Student: The target is a CPCC family cysteine-rich protein from Bacillales: MHRFNCPCCNYPTLEERRGWEICCLCNWEDDGKDDPLADKVWGGPNPDYSLTEARENFKKRYIMYRDRRRILKQTNKEIQTKRNLINAFEKLRTANNESTQQIWQEIDSFEKELYKLN

The starting design is an 80-residue minibinder: MTYEEYVAELRRRAYAIADRYVEKYGKQVEEYKIVQLYQAAERIIAYAGNKGMEIEEFVERFEKMVDRFMRKAIRYAKNN

Folding the sequences together gives this model.
Amino acid sequence: MHRFNCPCCNYPTLEERRGWEICCLCNWEDDGKDDPLADKVWGGPNPDYSLTEARENFKKRYIMYRDRRRILKQTNKEIQTKRNLINAFEKLRTANNESTQQIWQEIDSFEKELYKLN
Amino acid sequence: MTYEEYVAELRRRAYAIADRYVEKYGKQVEEYKIVQLYQAAERIIAYAGNKGMEIEEFVERFEKMVDRFMRKAIRYAKNN
Repeated sequence: MHRFNCPCCNYPTLEERRGWEICCLCNWEDDGKDDPLADKVWGGPNPDYSLTEARENFKKRYIMYRDRRRILKQTNKEIQTKRNLINAFEKLRTANNESTQQIWQEIDSFEKELYKLN
Repeated sequence: MTYEEYVAELRRRAYAIADRYVEKYGKQVEEYKIVQLYQAAERIIAYAGNKGMEIEEFVERFEKMVDRFMRKAIRYAKNN
């Protein structure tokens, strides 16, 4: 399986780039925006958010949004699942061949859990 | 073609694709995901309109998005 990093959270949550796929970790909808234009607001599928702001919000709150309602809609279960998924992606960076398959199984399980919660 | 006519054509093409997928696969997915698909369609139509995207480019990319969206919705509905 080949994955691409989401430009907001920088984890490999996307099947392809520029496909308007919504990242399961941060909720950024990938319209193709990248670092050269990160500070610009385009008014597209991520309305009044720049990529820079979305990144800062994710680091603080595990989601690209600034508004209290969307932040508080995240349950404790959802946040813990996001933490587990992040940890699994981090383990993948240093995994050997034997553990890689098990880590991807964990990733797939956490992604399914997040999908069902949304 | 006026801007209004252009956006109407983007919407017409997008809904034709989404409707076709929903007719073929809609019983295999949860209803709220179908609602989400059309909500995403409207956001993407607005984006393409604001960028002045060439219509056939929009259609090609939009169909890939709908295909991926529906494949995931089917996959996760089967696994409860």

What does the site look like?

Tutor: On one side, the target presents W20 on a strand, with loop residue P45 and the acidic E15, E16, E21, E29 and D31. On the other, a target helix carries K112 and Y115, followed by N118 in a loop. The binder meets both areas mainly through helices 2 and 3. All structures and outcomes here are computed rather than measured, with each effect resting on how a structure prediction model scores the interface.

Student: What happens with M65W and R68H, both in binder helix 3?

Tutor: Predicted binding is weaker, so the start remains the running best. W65 rests against target W20 as methionine does. R68 forms salt bridges with target E16 and E21 and a hydrogen bond to the target's G19 backbone, whereas the shorter, mostly neutral histidine hydrogen-bonds to target E15 and E21. Losing a positive charge beside these acids is a likely cause, though the edits are not separated.

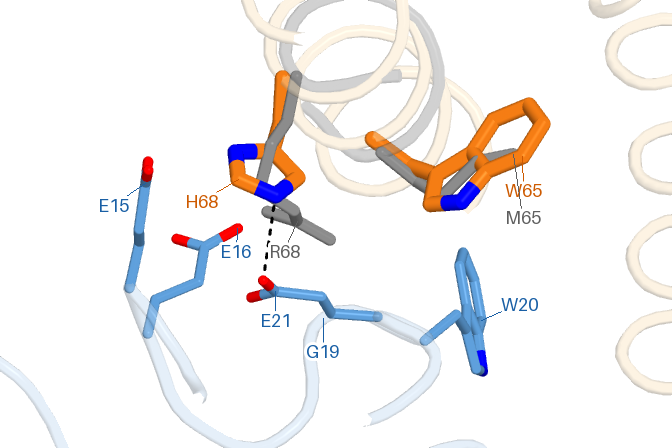
R68H and M65W beside target E15, E16, G19, W20 and E21, with old side chains gray, new ones orange and target residues blue. In every panel, a dashed line is a polar contact in that particular model; the text follows the consensus of the predictions, so the two can differ.

Student: How about Y32K and K33R in helix 2?

Tutor: This design ranks far higher and becomes the running best. K32 keeps tyrosine's hydrogen bond to the backbone of target N118. R33 gives up lysine's bond to that backbone but stays against target Y115, adding hydrogen bonds to its backbone and side chain. Binder K72 also comes to lie against that tyrosine, while binder A73 loses its backbone bond to it. Arginine's multiple donors may suit this spot, but the credit belongs to the pair.

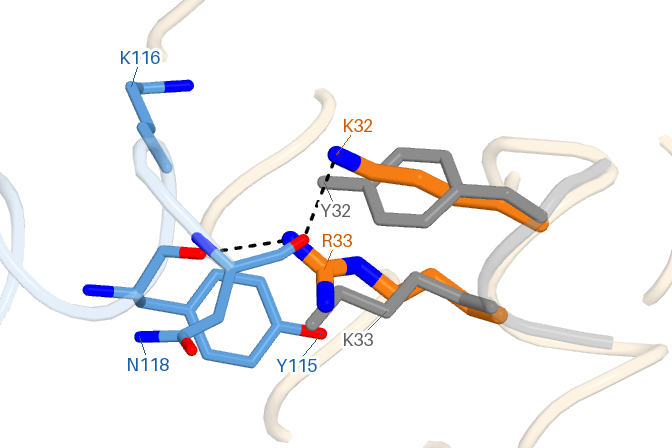
K33R and Y32K with target Y115, K116 and N118.

Student: What do K51M in helix 2, K72L and Y76A in helix 3, and N80R at the tail do together?

Tutor: They are expected to reduce affinity sharply and are not kept. L72 loses the salt bridge to target E21, and A76 still touches target Y115 but no longer reaches target K112. M51 stays against target W42, and R80 finds no lasting partner. The missing charge and aromatic ring are both plausible causes.

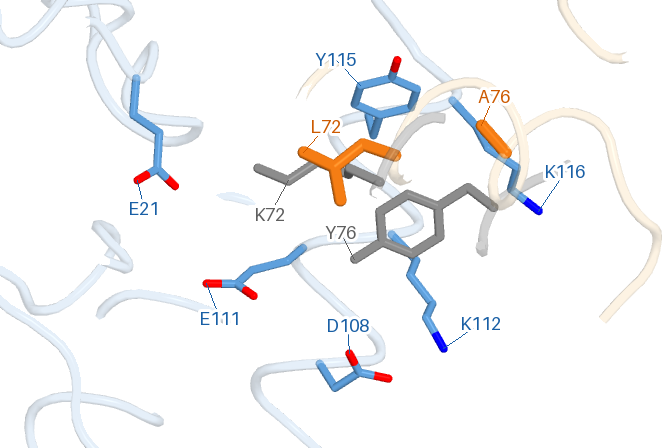
Y76A and K72L with target E21, K112, Y115 and their neighbours.

Student: And Y47D alone, in helix 2?

Tutor: Predicted binding is stronger, making this the running best. Tyrosine lies across target W20, D31, G44 and P45 and bonds to the D31 backbone. Aspartate keeps the P45 contact and hydrogen-bonds to target W20, while binder K51 now bonds to the backbone of target D31. These polar contacts apparently outweigh the cost of placing one acid near another.

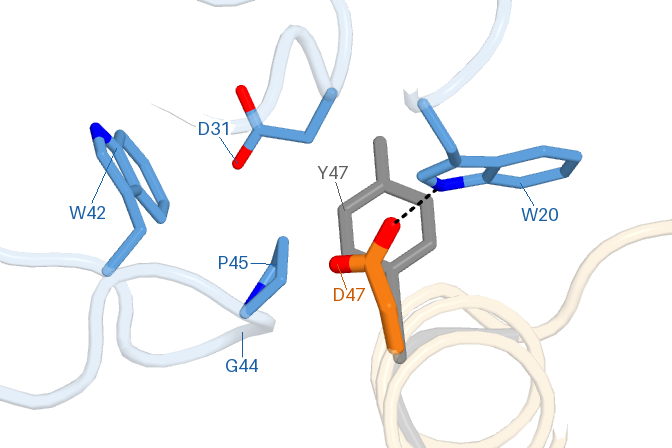
Y47D among target W20, D31, W42, G44 and P45.

Student: Suppose helix 3 takes R61A, K64R, M65A and N79D.

Tutor: The design is superior by the score, and all four edits enter the running best. R64 makes a salt bridge with target E16, which lysine only grazes. D79 trades a backbone hydrogen bond to target K112 for a salt bridge, and its backbone bonds to target K116. A61 still touches target W20, shedding both a backbone bond to target R18 and a close approach to that residue's positive charge. Position 65 stays marginal. Better charge matching is a reasonable reading of the group.

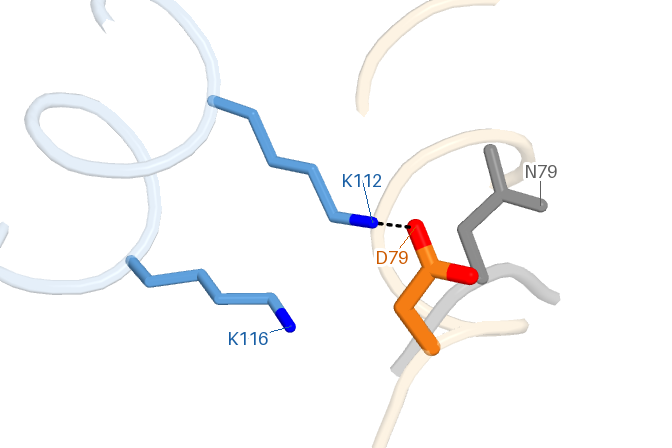
N79D with target K112 and K116.

Student: What about Y76D, in the same helix?

Tutor: Predicted binding is greatly reduced, so Y76 stays. Its ring lies against target K112 and Y115, and with aspartate the binder cannot be placed reliably. A broad side chain seems to matter here, and nearby target D108 and E111 may also repel an acid.

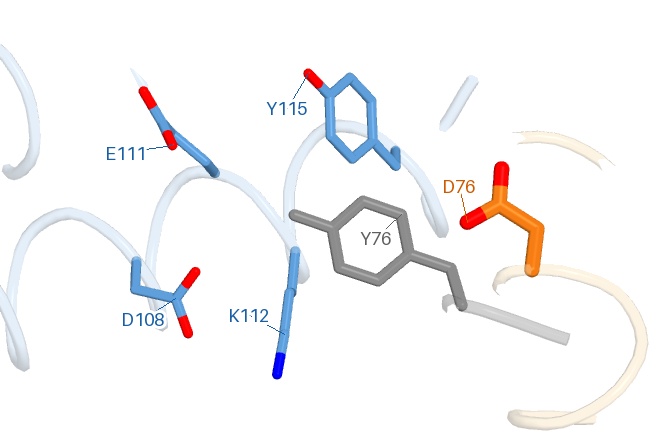
Y76D with target D108, E111, K112 and Y115.

Student: How does a design with K32R and R43E in helix 2, plus R68Y and K72H in helix 3, fare?

Tutor: It ranks far lower and is set aside. The modelled complex is too uncertain to show new contacts. In the running best, R43 pairs with target E29, R68 with target E16 and E21, and K72 with target E21. Removing or reversing those charges probably costs more than the conservative K32R, although no edit is isolated.

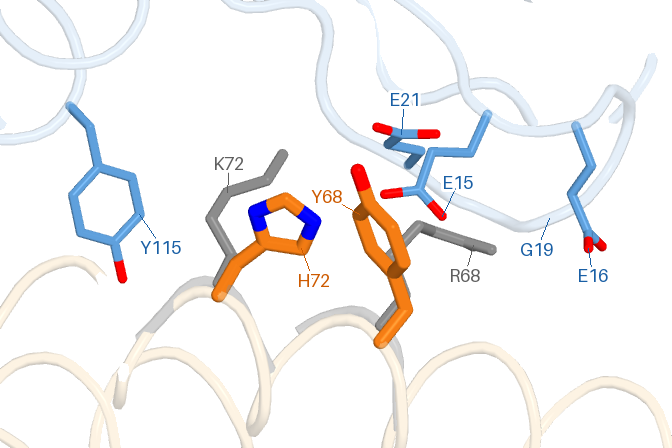
R68Y and K72H, laid onto the earlier design's pose, with target E15, E16, G19, E21 and Y115.

Student: Take Q39E in helix 2 with A61R, M70I and A77R in helix 3.

Tutor: Predicted binding is about the same, and the running best stands. Positions 39, 70 and 77 have no consistent target contact before or after. R61 regains its bond to the target R18 backbone and binder R75 pairs with target D108, but binder F58 leaves target W20. Gains and losses may cancel.

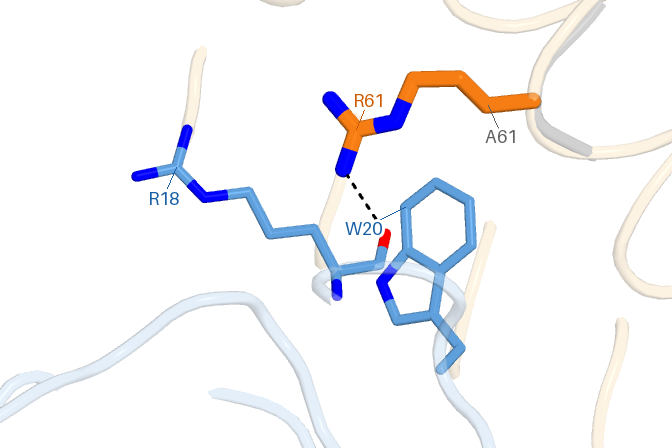
A61R with target R18 and W20.

Student: What of V7I and K27S in helix 1, with V59A and K78E in helix 3?

Tutor: The design ranks about level and is not carried forward. None of these residues engages the target in either form. Binder D79 loses its backbone bond to target K116, which suggests that bond contributes little.

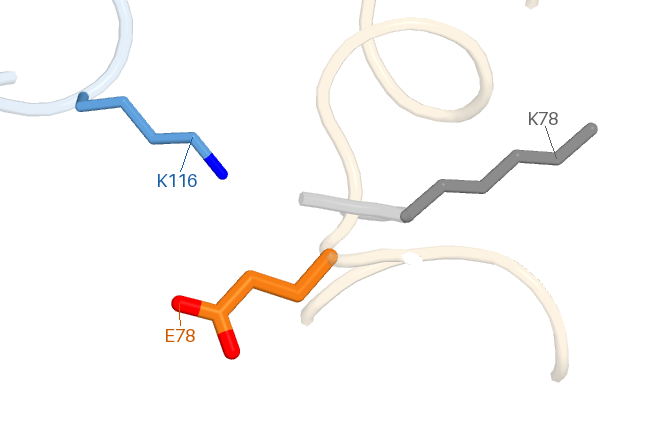
K78E with target K116.

Student: And F58D with R71V, both in helix 3?

Tutor: Predicted binding is much weaker, so neither is kept. D58 loses phenylalanine's contact with target W20, and V71 loses the salt bridge to target E15. Binder M53 also comes off W20, and binder K51 loses its bond to target D31. An acid may disrupt the nonpolar cluster around the tryptophan, but the lost salt bridge could matter as much.

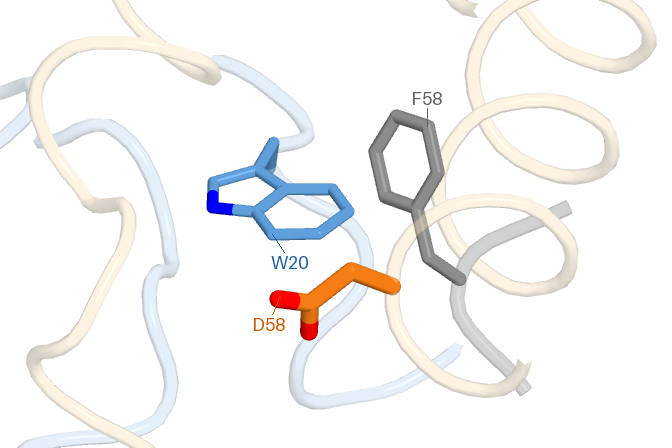
F58D with target W20.

Student: What does N80K do at the binder's tail?

Tutor: It leaves predicted binding essentially unchanged, and N80 stays. Either side chain only brushes target K116, so there seems little to gain or lose.

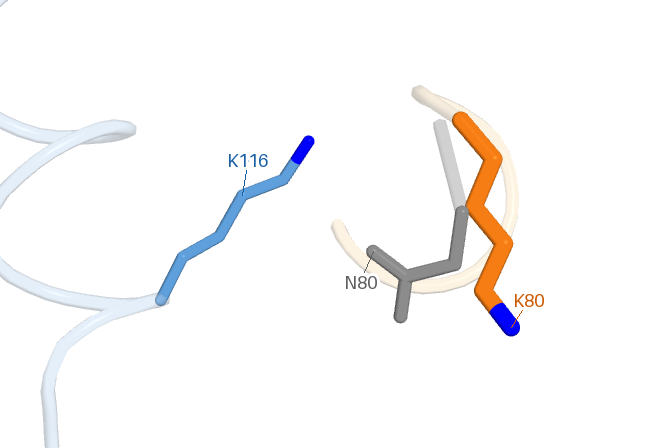
N80K with target K116.

Student: And A46E in helix 2?

Tutor: It ranks alongside the running best without replacing it. Although it neighbours binder D47, this position makes no sustained target contact as alanine or glutamate.

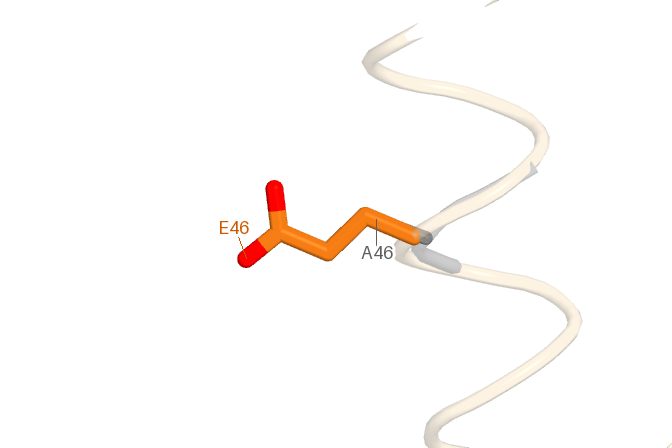
A46E, with no target residue close enough to draw.

Student: How about Q36H, earlier in that helix?

Tutor: No real change in affinity is expected, and Q36 remains. Glutamine just grazes target N118, and histidine has no regular partner. Binder D79 again loses its bond to target K116 at no evident cost.

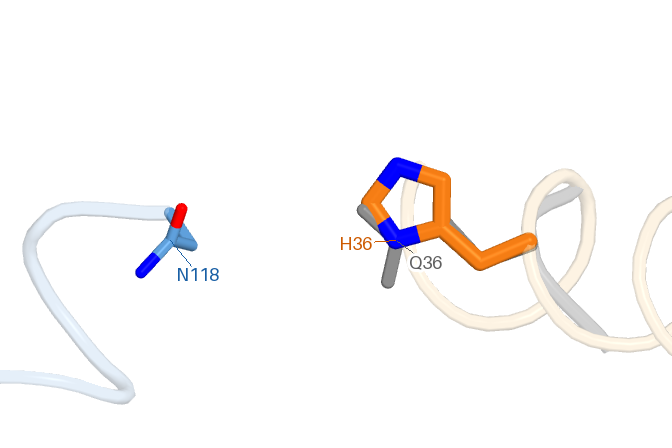
Q36H with target N118.

Student: What follows from D47R in helix 2 with K72W in helix 3?

Tutor: The design is far inferior by the score and is dropped. The binder sits differently, with R47 pairing with target E29 and bonding to the target P45 backbone. W72 lies against target R18 and G19, whereas lysine engages target E21 and Y115. The new contacts apparently cannot make up for the original arrangement, including binder D47's bond to target W20.

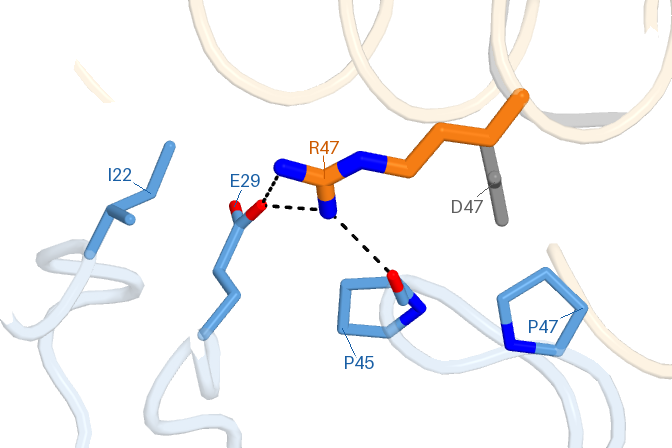
D47R with target I22, E29, P45 and P47, the old binder laid onto the new pose.

Student: Consider Q36Y, R43Y and I44E in helix 2, with N80H at the tail.

Tutor: Predicted binding is far weaker, and the running best holds. The binder again shifts. Y36 meets target G44 and P45, Y43 leaves target E29 for target G32, K33, L37 and W42, and E44 pairs with target R18 in place of isoleucine's contact with target W20. H80 stays free. With the whole interface rearranged, no single edit can be blamed.

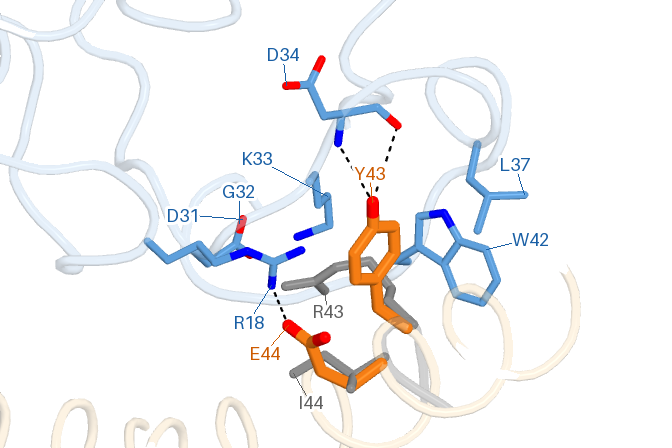
R43Y and I44E with target R18, D31 to D34, L37 and W42, the old binder laid onto the new pose.

Student: What does R43Y do by itself?

Tutor: It ranks lower, so R43 is retained. Tyrosine still leans on target P45 but cannot form the salt bridge with target E29. That points to charge as an important part of arginine's contribution.

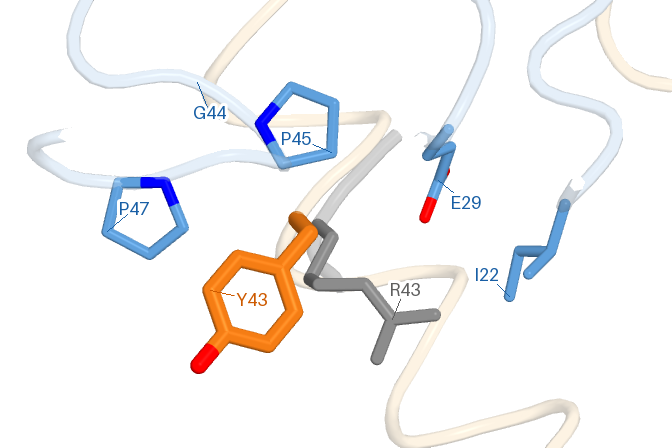
R43Y with target I22, E29, G44, P45 and P47.

Student: And I44P, next door?

Tutor: Predicted binding is about unchanged, and I44 stays. Proline preserves the nonpolar contact with target W20, and binder R43 fits more closely against target E29. Proline usually strains a helix, so this tolerance deserves caution.

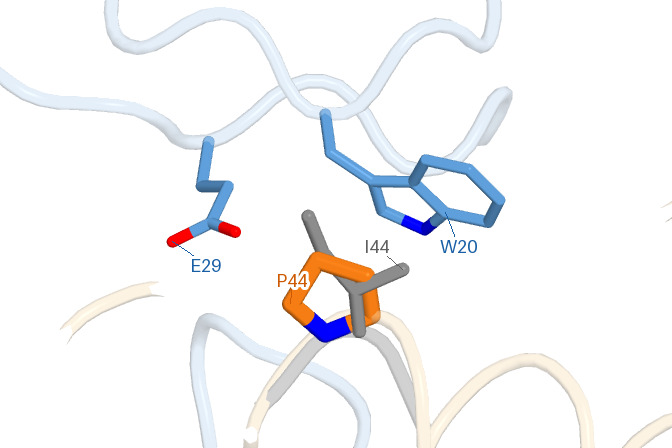
I44P with target W20 and E29.

Student: What about D47R on its own?

Tutor: It is expected to reduce affinity greatly and is not adopted. Arginine touches target P45 but loses the hydrogen bond to target W20, while binder R43 slips off P45. Although target D31 might seem to invite a positive charge, no salt bridge forms with it. A short hydrogen-bond acceptor appears to fit better than either arginine or tyrosine.

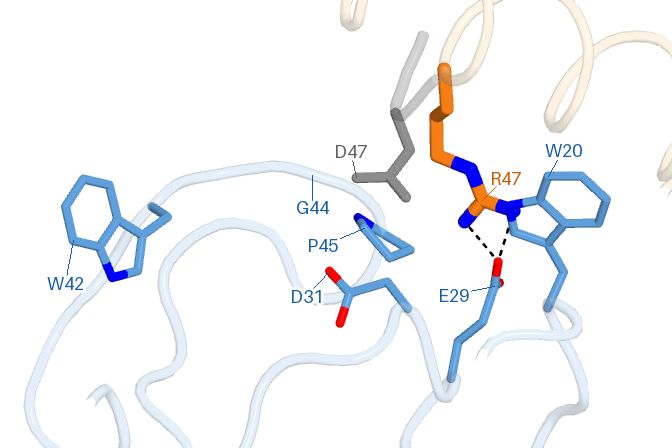
D47R among target W20, E29, D31, W42, G44 and P45.

Student: How do R43E in helix 2 and Y76E in helix 3 fare?

Tutor: Together they rank far lower, and neither is kept. No trustworthy placement emerges. The edits remove the positive partner of target E29 and the ring against target K112 and Y115. Both losses plausibly contribute, given the single edits at these positions.

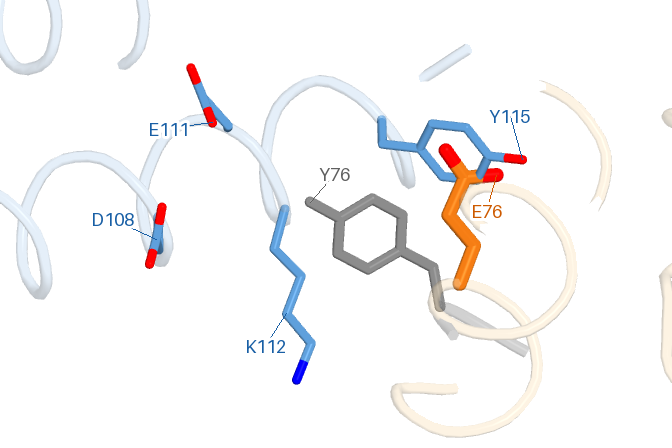
Y76E, laid onto the earlier design's pose, with target D108, E111, K112 and Y115.

Student: Which design ranks highest overall?

Tutor: The one carrying Y32K, K33R, Y47D, R61A, K64R, M65A and N79D. Its predicted binding is far stronger than the start's, and its interface is modelled with confidence. Its sequence is: MTYEEYVAELRRRAYAIADRYVEKYGKQVEEKRIVQLYQAAERIIADAGNKGMEIEEFVEAFERAVDRFMRKAIRYAKDN

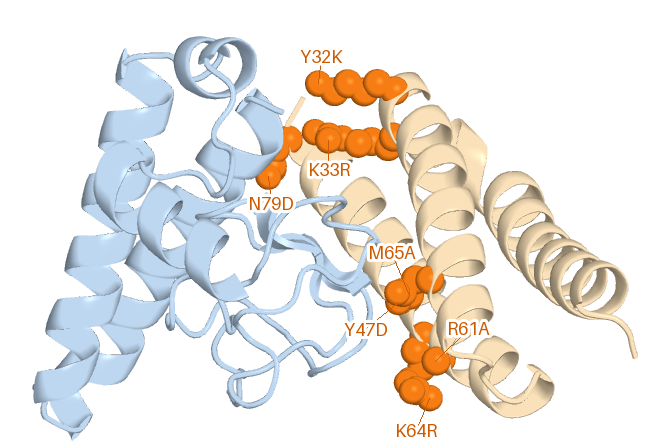
The whole final complex, with the target pale blue, the binder pale orange and side chains that differ from the start as orange spheres.

Student: What does this target want from a binder?

Tutor: The predictions favor long, positive side chains facing the target's acids: binder R43 for E29, R64 and R68 for E16, R68 and K72 for E21, and R71 for E15. Only R43 is tested alone. Around target W20, they favor nonpolar contacts from binder I44, M53, F58 and A61, with a short hydrogen-bond acceptor, aspartate, at 47. At the target's helical end, they favor binder K32 and R33 for hydrogen bonds to N118 and Y115, an aromatic ring at 76 against K112 and Y115, and an acid at 79 beside K112.

They argue against acids at binder positions 43 and 76, and possibly 58, against arginine at 47, and against stripping positive charge from positions 68, 71 and 72. Edits at peripheral binder positions such as 36, 46 and 80 make little predicted difference.